Side-chain replacements in a nanobody designed against a Flavobacteriaceae dihydroorotase

The target was a Flavobacteriaceae protein annotated as dihydroorotase, of which the sequence used may represent one domain.

Target sequence: MKKYLIASILTLGMLTAQAQENDLANYEIKVGDTLELNEPKSGKYKYVKFPKLNFIKKRGGIGSPSDLDGEYVVVTKVRTTKKDITKIKVKRANGRKFFNAYPSMTVHFEDALGAGEVNIK

Starting nanobody (VHH, 117 residues): QVQLAESGGGLVQPGGSLRLSCSASGGSRPIFLMGWYRQAPGKQRELVASILGAGSDLTNYADSVKGRFTISRDNVEKRVYLEMNNLKPEDTAVYYCNARRARTQYWGQGTQVTVSS

This is the structural model for those sequences.
């Protein structure tokens, strides 16, 4: 009887410890994670580092950042700078290039998340 | 340099509702994590709810408030809200707004919530 009670308490304790490990303050973006692009009301991304339209056109690309609103991207590289900025590289989840021209984009992750330019999925 | 200001606290009967609001001002970079903590007399400050990013898809709640409290965030207005429903006497506390930018935390002055008959 006492041994079974001890085992039950230990099992419950392990479940609660795992729930505590999911604290949002400890969130880490990883390669393979998916983000959703969310165009700001200003219409201009600041922390998702899209090229300007004239550079897209000069590279033979098409479209604009607004065309990507609600699209999914996948993290391919993560790097933290000295100023505590997590810079990530992302590709489109559908395998297509951005603007038919760029295989990846850089995102300043914390600032993009805080500004609502990306959502975690 | 971020300053937080809470509002919406007060006295309410058990079963009642309150909506807390917190505005953020100052600072040059967006705030990526916002939340509410509370402290009752003689107790330690505890997390009530937090929201990561502006999209509201990732939230965390204390077990004691799940299903009764809802956190939300307005990134344009730089506000966070706590909708508190079905309030109980044990929810009585000073509620503090918290924000995180990179590794820096910011705290509001607190707003009193009292749930009493």
């Amino acid at each position: 009887m006492k041994k079974y009670l001890i085992a039950s308490i230990l099992t419950l304790g392990m479940l609660t410890a795992q729930a505590q490990e999911n604290d949002l303050a400890n969130y880490e973006i990883k390669v393979g994670d998916t983000l959703e692009l969310n165009e700001p009301k200003s219409g201009k991304y600041k922390y998702v580092k899209f090229p300007k339209l004239n550079f897209i056109k000069k590279r033979g690309g098409i479209g604009s950042p607004s065309d990507l609103d609600g699209e999914y991207v996948v993290v391919t590289k993560v790097r933290t700078t000295k100023k505590d900025i997590t810079k990530i590289k992302v590709k489109r989840a559908n395998g297509r290039k951005f603007f038919n021209a760029y295989p990846s984009m850089t995102v300043h992750f914390e600032d993009a998340l805080g500004a609502g330019e990306v959502n975690i999925k | 340099q971020v300053q937080l200001a809470e509002s919406g606290g007060g006295l309410v009967q058990p079963g009642g509702s309150l909506r807390l609001s917190c505005s953020a001002s100052g600072g040059s970079r967006p705030i990526f994590l916002m939340g509410w903590y509370r402290q009752a007399p003689g107790k330690q400050r505890e997390l009530v709810a937090s929201i990561l990013g502006a999209g509201s898809d990732l939230t965390n709640y204390a077990d004691s408030v799940k299903g009764r409290f809802t956190i939300s965030r307005d990134n344009v207005e730089k506000r966070v809200y706590l909708e508190m429903n079905n309030l109980k006497p044990e929810d009585t506390a000073v509620y503090y707004c918290n924000a995180r930018r990179a590794r820096t935390q910011y705290w509001g002055q607190g707003t009193q919530v009292t749930v009493s008959s």

The site combined a loop carrying L24, A25 and Y27, a helix carrying the acidic E110 and D111 followed by L113, G114 and A115, and nearby residues including Y47, D84 and I120. Numbering is sequential along each chain and follows no antibody scheme. All structures were computed, and all changes in binding reflect a model's assessment of the predicted interface rather than a measurement.

Mutant 1. Our model estimated that L52->I, in CDR2, left binding about the same as in the starting design. Leucine had packed against target L24, Y27 and L113, and isoleucine kept the latter two in a shifted pose. New contacts from binder F32, R100 and A102 to target L113, A25 and E110, respectively, may have offset the loss. The replacement was not kept.

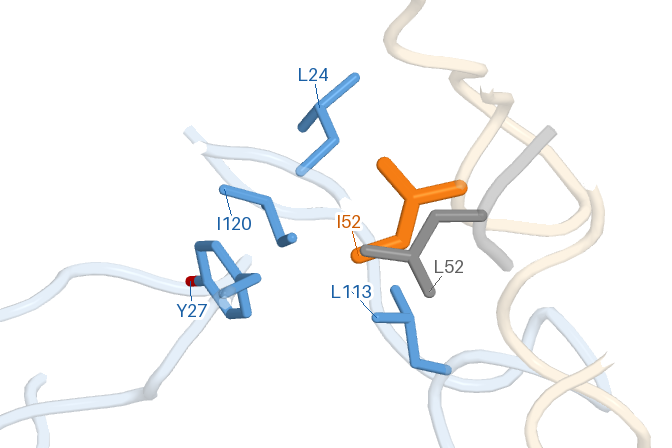
L52->I near target L24, Y27, L113 and I120, with the old side chain in gray, the new one in orange and target residues in blue. Dashes in these pictures mark polar contacts in a single prediction; the text counts only contacts that most of the models share.

Mutant 2. With S50->T, in CDR2, the binder was predicted to hold the target about as firmly as before. Serine had only grazed target L24, and threonine grazed L24 and A25, so the extra methyl group apparently found little to pack against. Binder F32, R100 and A102 gained the same contacts as in mutant 1, suggesting that these were specific to neither replacement. The starting design remained the best so far.

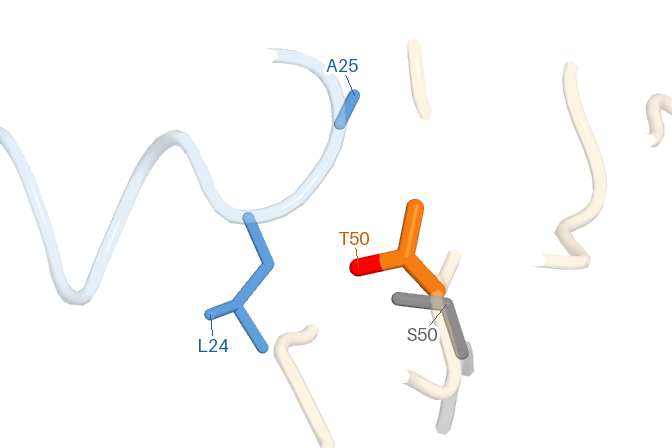
S50->T near target L24 and A25.

Mutant 3. The sequence containing F32->Y, in CDR1, bound the target more tightly in the model. Both aromatic rings packed against E110 of the target helix. A hydroxyl group may suit this acidic surroundings better than a bare ring edge, but no new hydrogen bond appeared, and the contacts did not explain the gain. Y32 was carried forward.

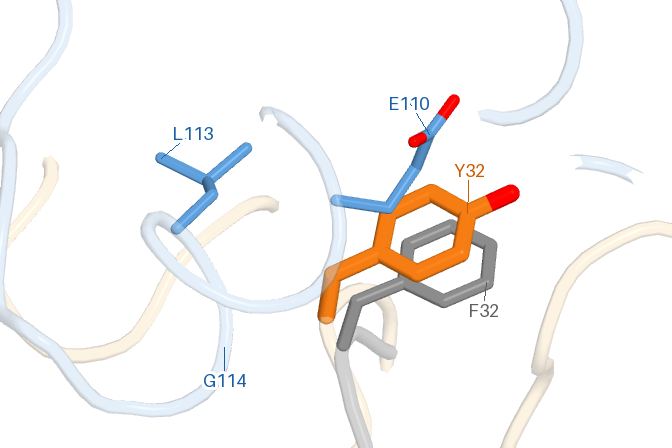
F32->Y near target E110, L113 and G114.

Mutant 4. The A102->H variant, altered in CDR3, was expected to show stronger binding than the best design so far. Alanine had simply rested against target D84. Histidine packed against both D84 and E110 and formed hydrogen bonds to the D84 backbone and to E110, while neighboring binder R101 gained a salt bridge to target D111. A side chain able to donate hydrogen bonds probably suited this acidic patch better than a methyl group. H102 was retained alongside Y32.

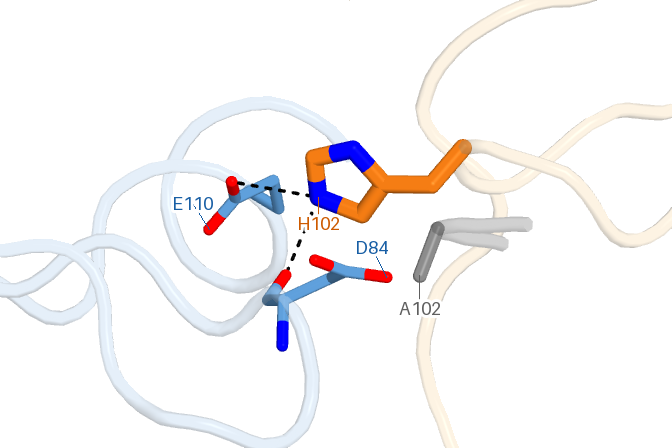
A102->H near target D84 and E110.

Mutant 5. The binder with L58->I, in CDR2, was a far weaker predicted hit than the best design so far. Leucine had contacted both Y27 and I120 of the target, whereas isoleucine reached only I120, and the salt bridge from binder R101 to target D111 was also lost. The two isomers are similarly hydrophobic, so shape probably mattered: isoleucine branches closer to the backbone and may have been unable to span both partners. L58 was kept.

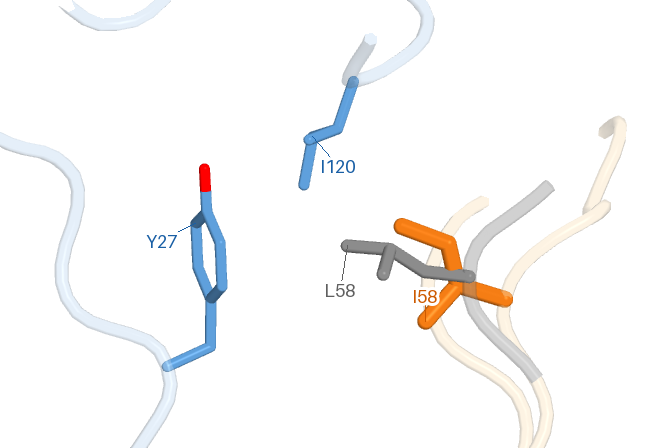
L58->I near target Y27 and I120.

Mutant 6. Our model estimated that L52->Y greatly diminished binding. In the best design so far, this leucine sat among target L24, Y27, L113 and I120, but tyrosine packed against Y27 alone. The pose shifted, and binder R73 and N75 lost their hydrogen bonds to the backbone of target G114 and A115. The large ring with its polar tip was probably a poor fit for this hydrophobic cluster, and it was discarded.

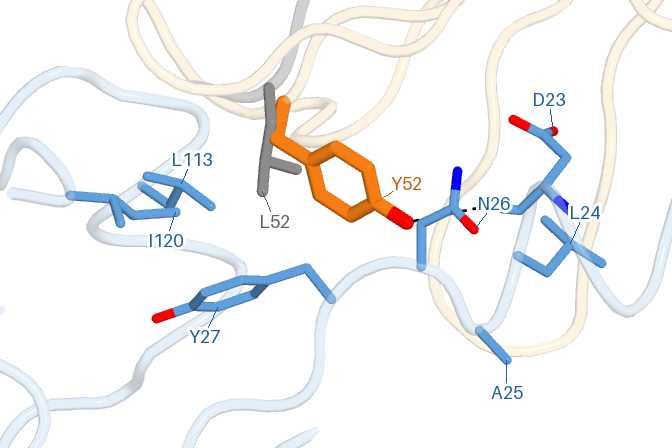
L52->Y with surrounding target residues, including L24, Y27, L113 and I120.

Mutant 7. With L58->S, the modelled binder held the target much less firmly. Packing against target Y27 and I120 gave way to glancing contact with L24 and I120, and binder R101 again lost its salt bridge. Serine was presumably too short and polar to cover this nonpolar surface. Both replacements at position 58 had thus given up Y27, and leucine stayed.

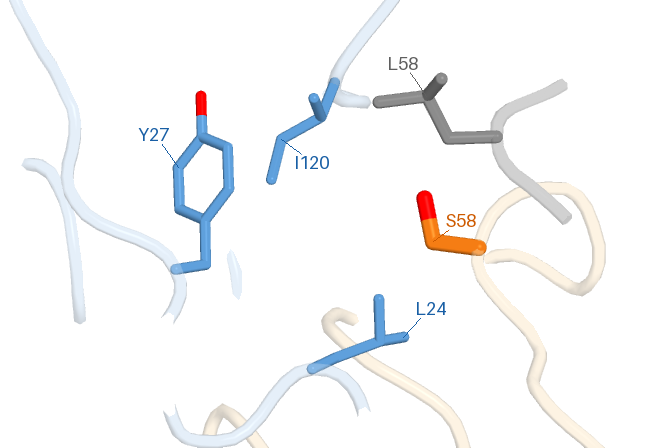
L58->S near target L24, Y27 and I120.

Mutant 8. The sequence containing L52->I, now alongside Y32 and H102, was predicted to bind far more loosely than the best design so far. Isoleucine kept target L24 and Y27 but lost L113 and I120, and the binder R101 salt bridge disappeared. The same replacement had been neutral in mutant 1, where it kept L113 and the parent leucine had no packing on I120 to lose. Its cost therefore seemed to depend on how fully leucine was already engaged. It was not adopted.

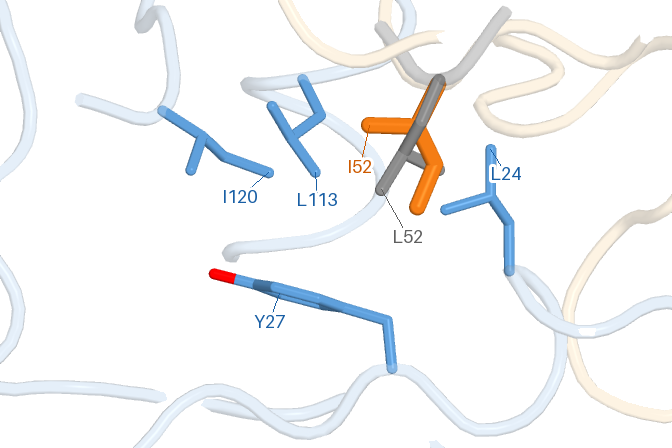
L52->I near target L24, Y27, L113 and I120.

Mutant 9. The variant combining A54->G in CDR2 with R101->G in CDR3 was expected to show much weaker binding than the best design so far. G54 preserved the backbone-to-backbone hydrogen bond to target L113, while G101 gave up the salt bridge to target D111 and made no stable contact. In the shifted pose, binder L52 lost target I120, and binder R73 and N75 lost their hydrogen bonds to the helix. The glycines may have loosened both loops, but their effects could not be separated, and neither was kept.

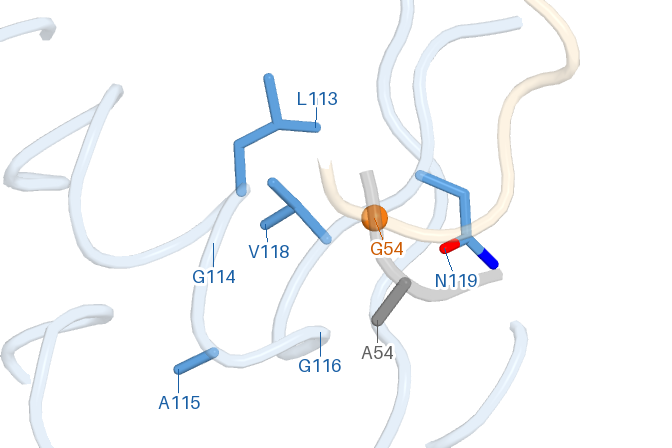
A54->G near target L113 to G116, V118 and N119.

Mutant 10. The binder with L33->A in CDR1 and L52->T in CDR2 was a far weaker hit in the prediction. L33 had covered target L24 and A25, where alanine made no lasting contact, and T52 only brushed target A25, Y27 and L113. The pose moved, bringing binder R29 to the backbone of target D84 and binder L47 to target D23, but breaking contacts made by binder N60, R73 and N75. Shrinking both leucines probably removed too much hydrophobic packing, although the share of each was unknown. Both leucines were kept.

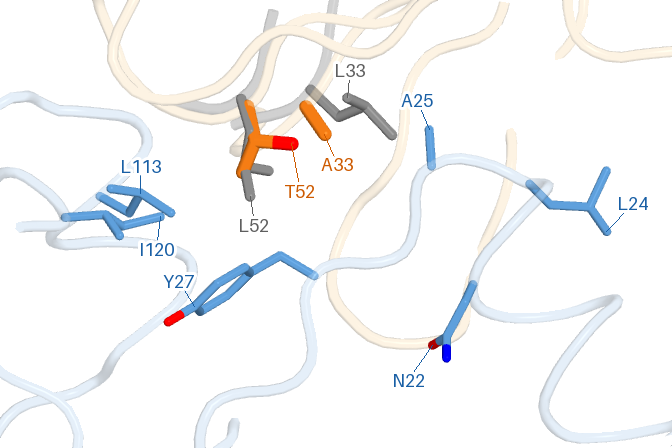
L33->A and L52->T near target residues including L24, A25, Y27, L113 and I120.

Mutant 11. Our model estimated that G53->S, in CDR2, sharply reduced binding. Glycine had lightly touched target L113, and serine made no stable contact. Its neighbors were displaced as the pose shifted: binder L52 lost target Y27 and I120, and binder A54 lost its backbone hydrogen bond to L113. This suggested either that there was no room for a side chain or that the loop needed a backbone conformation favored by glycine. G53 was retained.

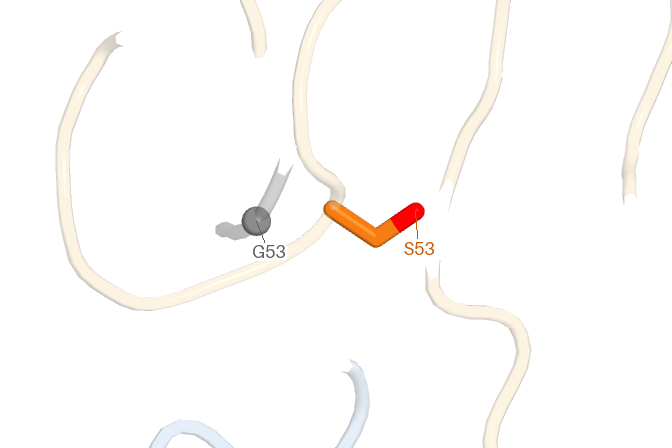
G53->S with the old binder laid onto the new pose, where no target residue was close enough to be drawn.

Mutant 12. With G53->D, the binder was predicted to hold the target far less firmly. The model could not place this mutant with confidence, so no new contacts could be assigned. Aspartate would add both bulk and charge where glycine had approached target L113. Since uncharged serine had also fared badly, the presence of a side chain was the more likely common cause. Glycine again stayed.

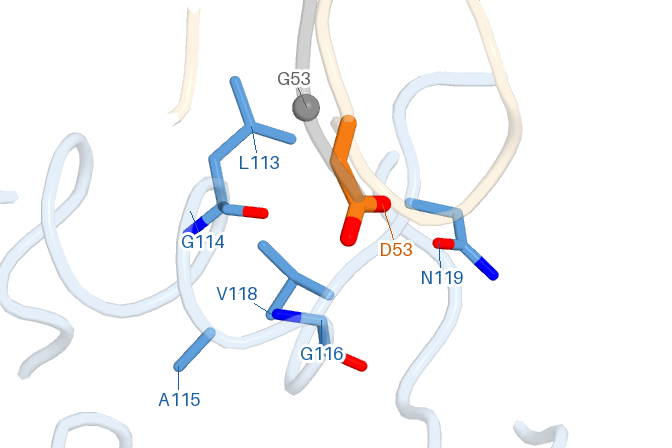
G53->D laid onto the earlier design's pose, near target L113 to G116, V118 and N119.

Mutant 13. The sequence containing T59->M in CDR2 and R100->E in CDR3 bound much more loosely in the model, which found no reliable pose. T59 had made only marginal contact with target L24, and R100 had packed against target A25. Reversing the charge near a target segment containing E21 and D23 may have been unfavorable, but a contribution from methionine could not be excluded. Neither replacement was carried forward.

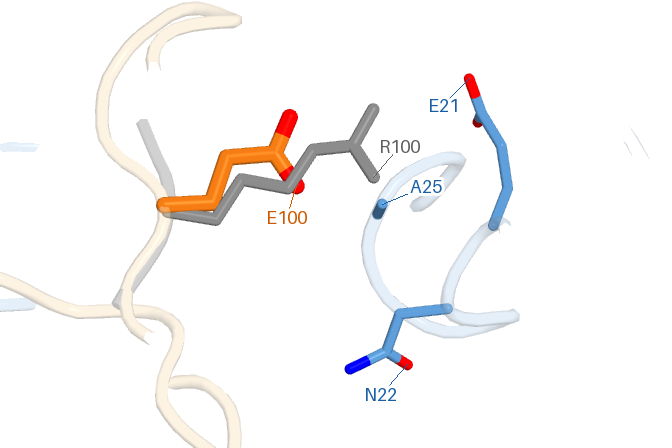
R100->E laid onto the earlier design's pose, near target E21, N22 and A25.

Mutant 14. The R101->D variant was expected to show stronger binding than the best design so far. Arginine had formed a salt bridge with target D111, whereas aspartate made no stable target contact. Binder H102 gained packing against target I85, but binder R29 lost its own salt bridge to D111, and binder N75 and H102 lost hydrogen bonds to the target backbone. These changes did not readily explain the improvement, although they indicated that the R101 salt bridge was dispensable. D101 joined Y32 and H102.

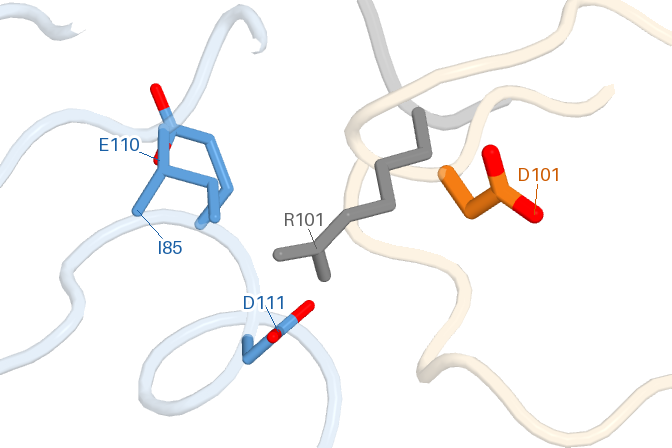
R101->D near target I85, E110 and D111.

Mutant 15. The binder with G55->N in CDR2 and H102->S in CDR3 was a stronger predicted hit than the best design so far. Asparagine formed a hydrogen bond to target N119, which glycine had only skimmed. Serine exchanged histidine's packing against target I85 and E110 for a hydrogen bond to D111. The pose shifted, and binder D57 now packed against target N119 and I120 and hydrogen-bonded to the I120 backbone. Closer engagement of this strand may have helped, but neither replacement could be credited alone. Both were carried forward.

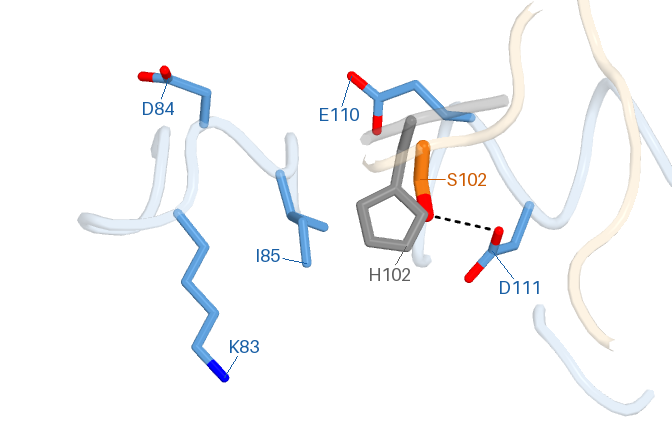
H102->S near target K83, D84, I85, E110 and D111.

Mutant 16. Our model estimated that Y32->P in CDR1 together with R103->G in CDR3 greatly diminished binding, and it gave no dependable pose. Y32 had packed against target E110 and L113, and R103 against target I85, although it lay close to the like-charged target K83. Proline would remove the aromatic surface and constrain CDR1, while glycine would remove the packing along with any repulsion. Either could have been responsible, and both were rejected.

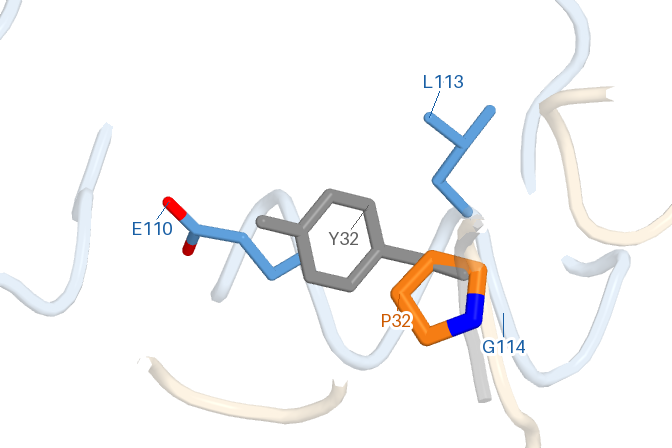
Y32->P laid onto the earlier design's pose, near target E110, L113 and G114.

The best design overall was mutant 15, which differed from the start by F32->Y, G55->N, R101->D and A102->S. Its interface was modelled with confidence, and its predicted binding was far better than that of the starting nanobody.

Final sequence: QVQLAESGGGLVQPGGSLRLSCSASGGSRPIYLMGWYRQAPGKQRELVASILGANSDLTNYADSVKGRFTISRDNVEKRVYLEMNNLKPEDTAVYYCNARDSRTQYWGQGTQVTVSS

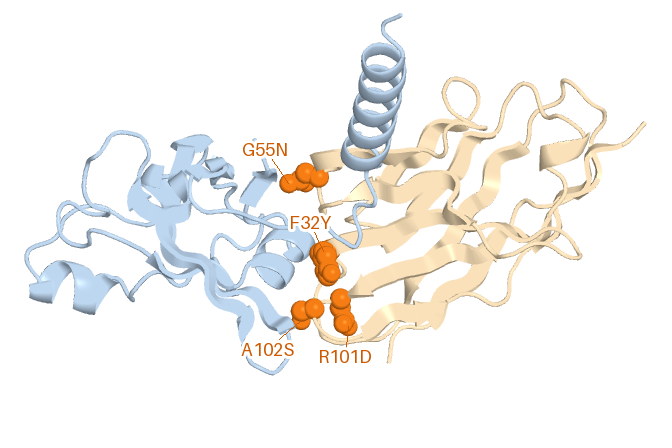
The final complex, with the target in pale blue, the binder in pale orange and the side chains that differ from the start as orange spheres.

Overall, the predictions favored a binder that covered target L24, Y27, L113 and I120 with leucines at positions 52 and 58, followed L52 with glycine, and hydrogen-bonded the backbone of position 54 to L113. Binder P30, L33 and N60 completed the packing, though none was varied alone. Near the acidic end of the target helix, they favored tyrosine at binder position 32 and a hydrogen-bond donor at 102, either histidine or, together with N55, serine. Polar N55 and D57 engaged the target strand at N119 and I120, and aspartate was preferred to a salt-bridging arginine at binder position 101. The predictions argued against any tested side chain at 53 and against small, β-branched or aromatic substitutes where they were tried at 52 and 58, with isoleucine at 52 tolerated only in the starting design.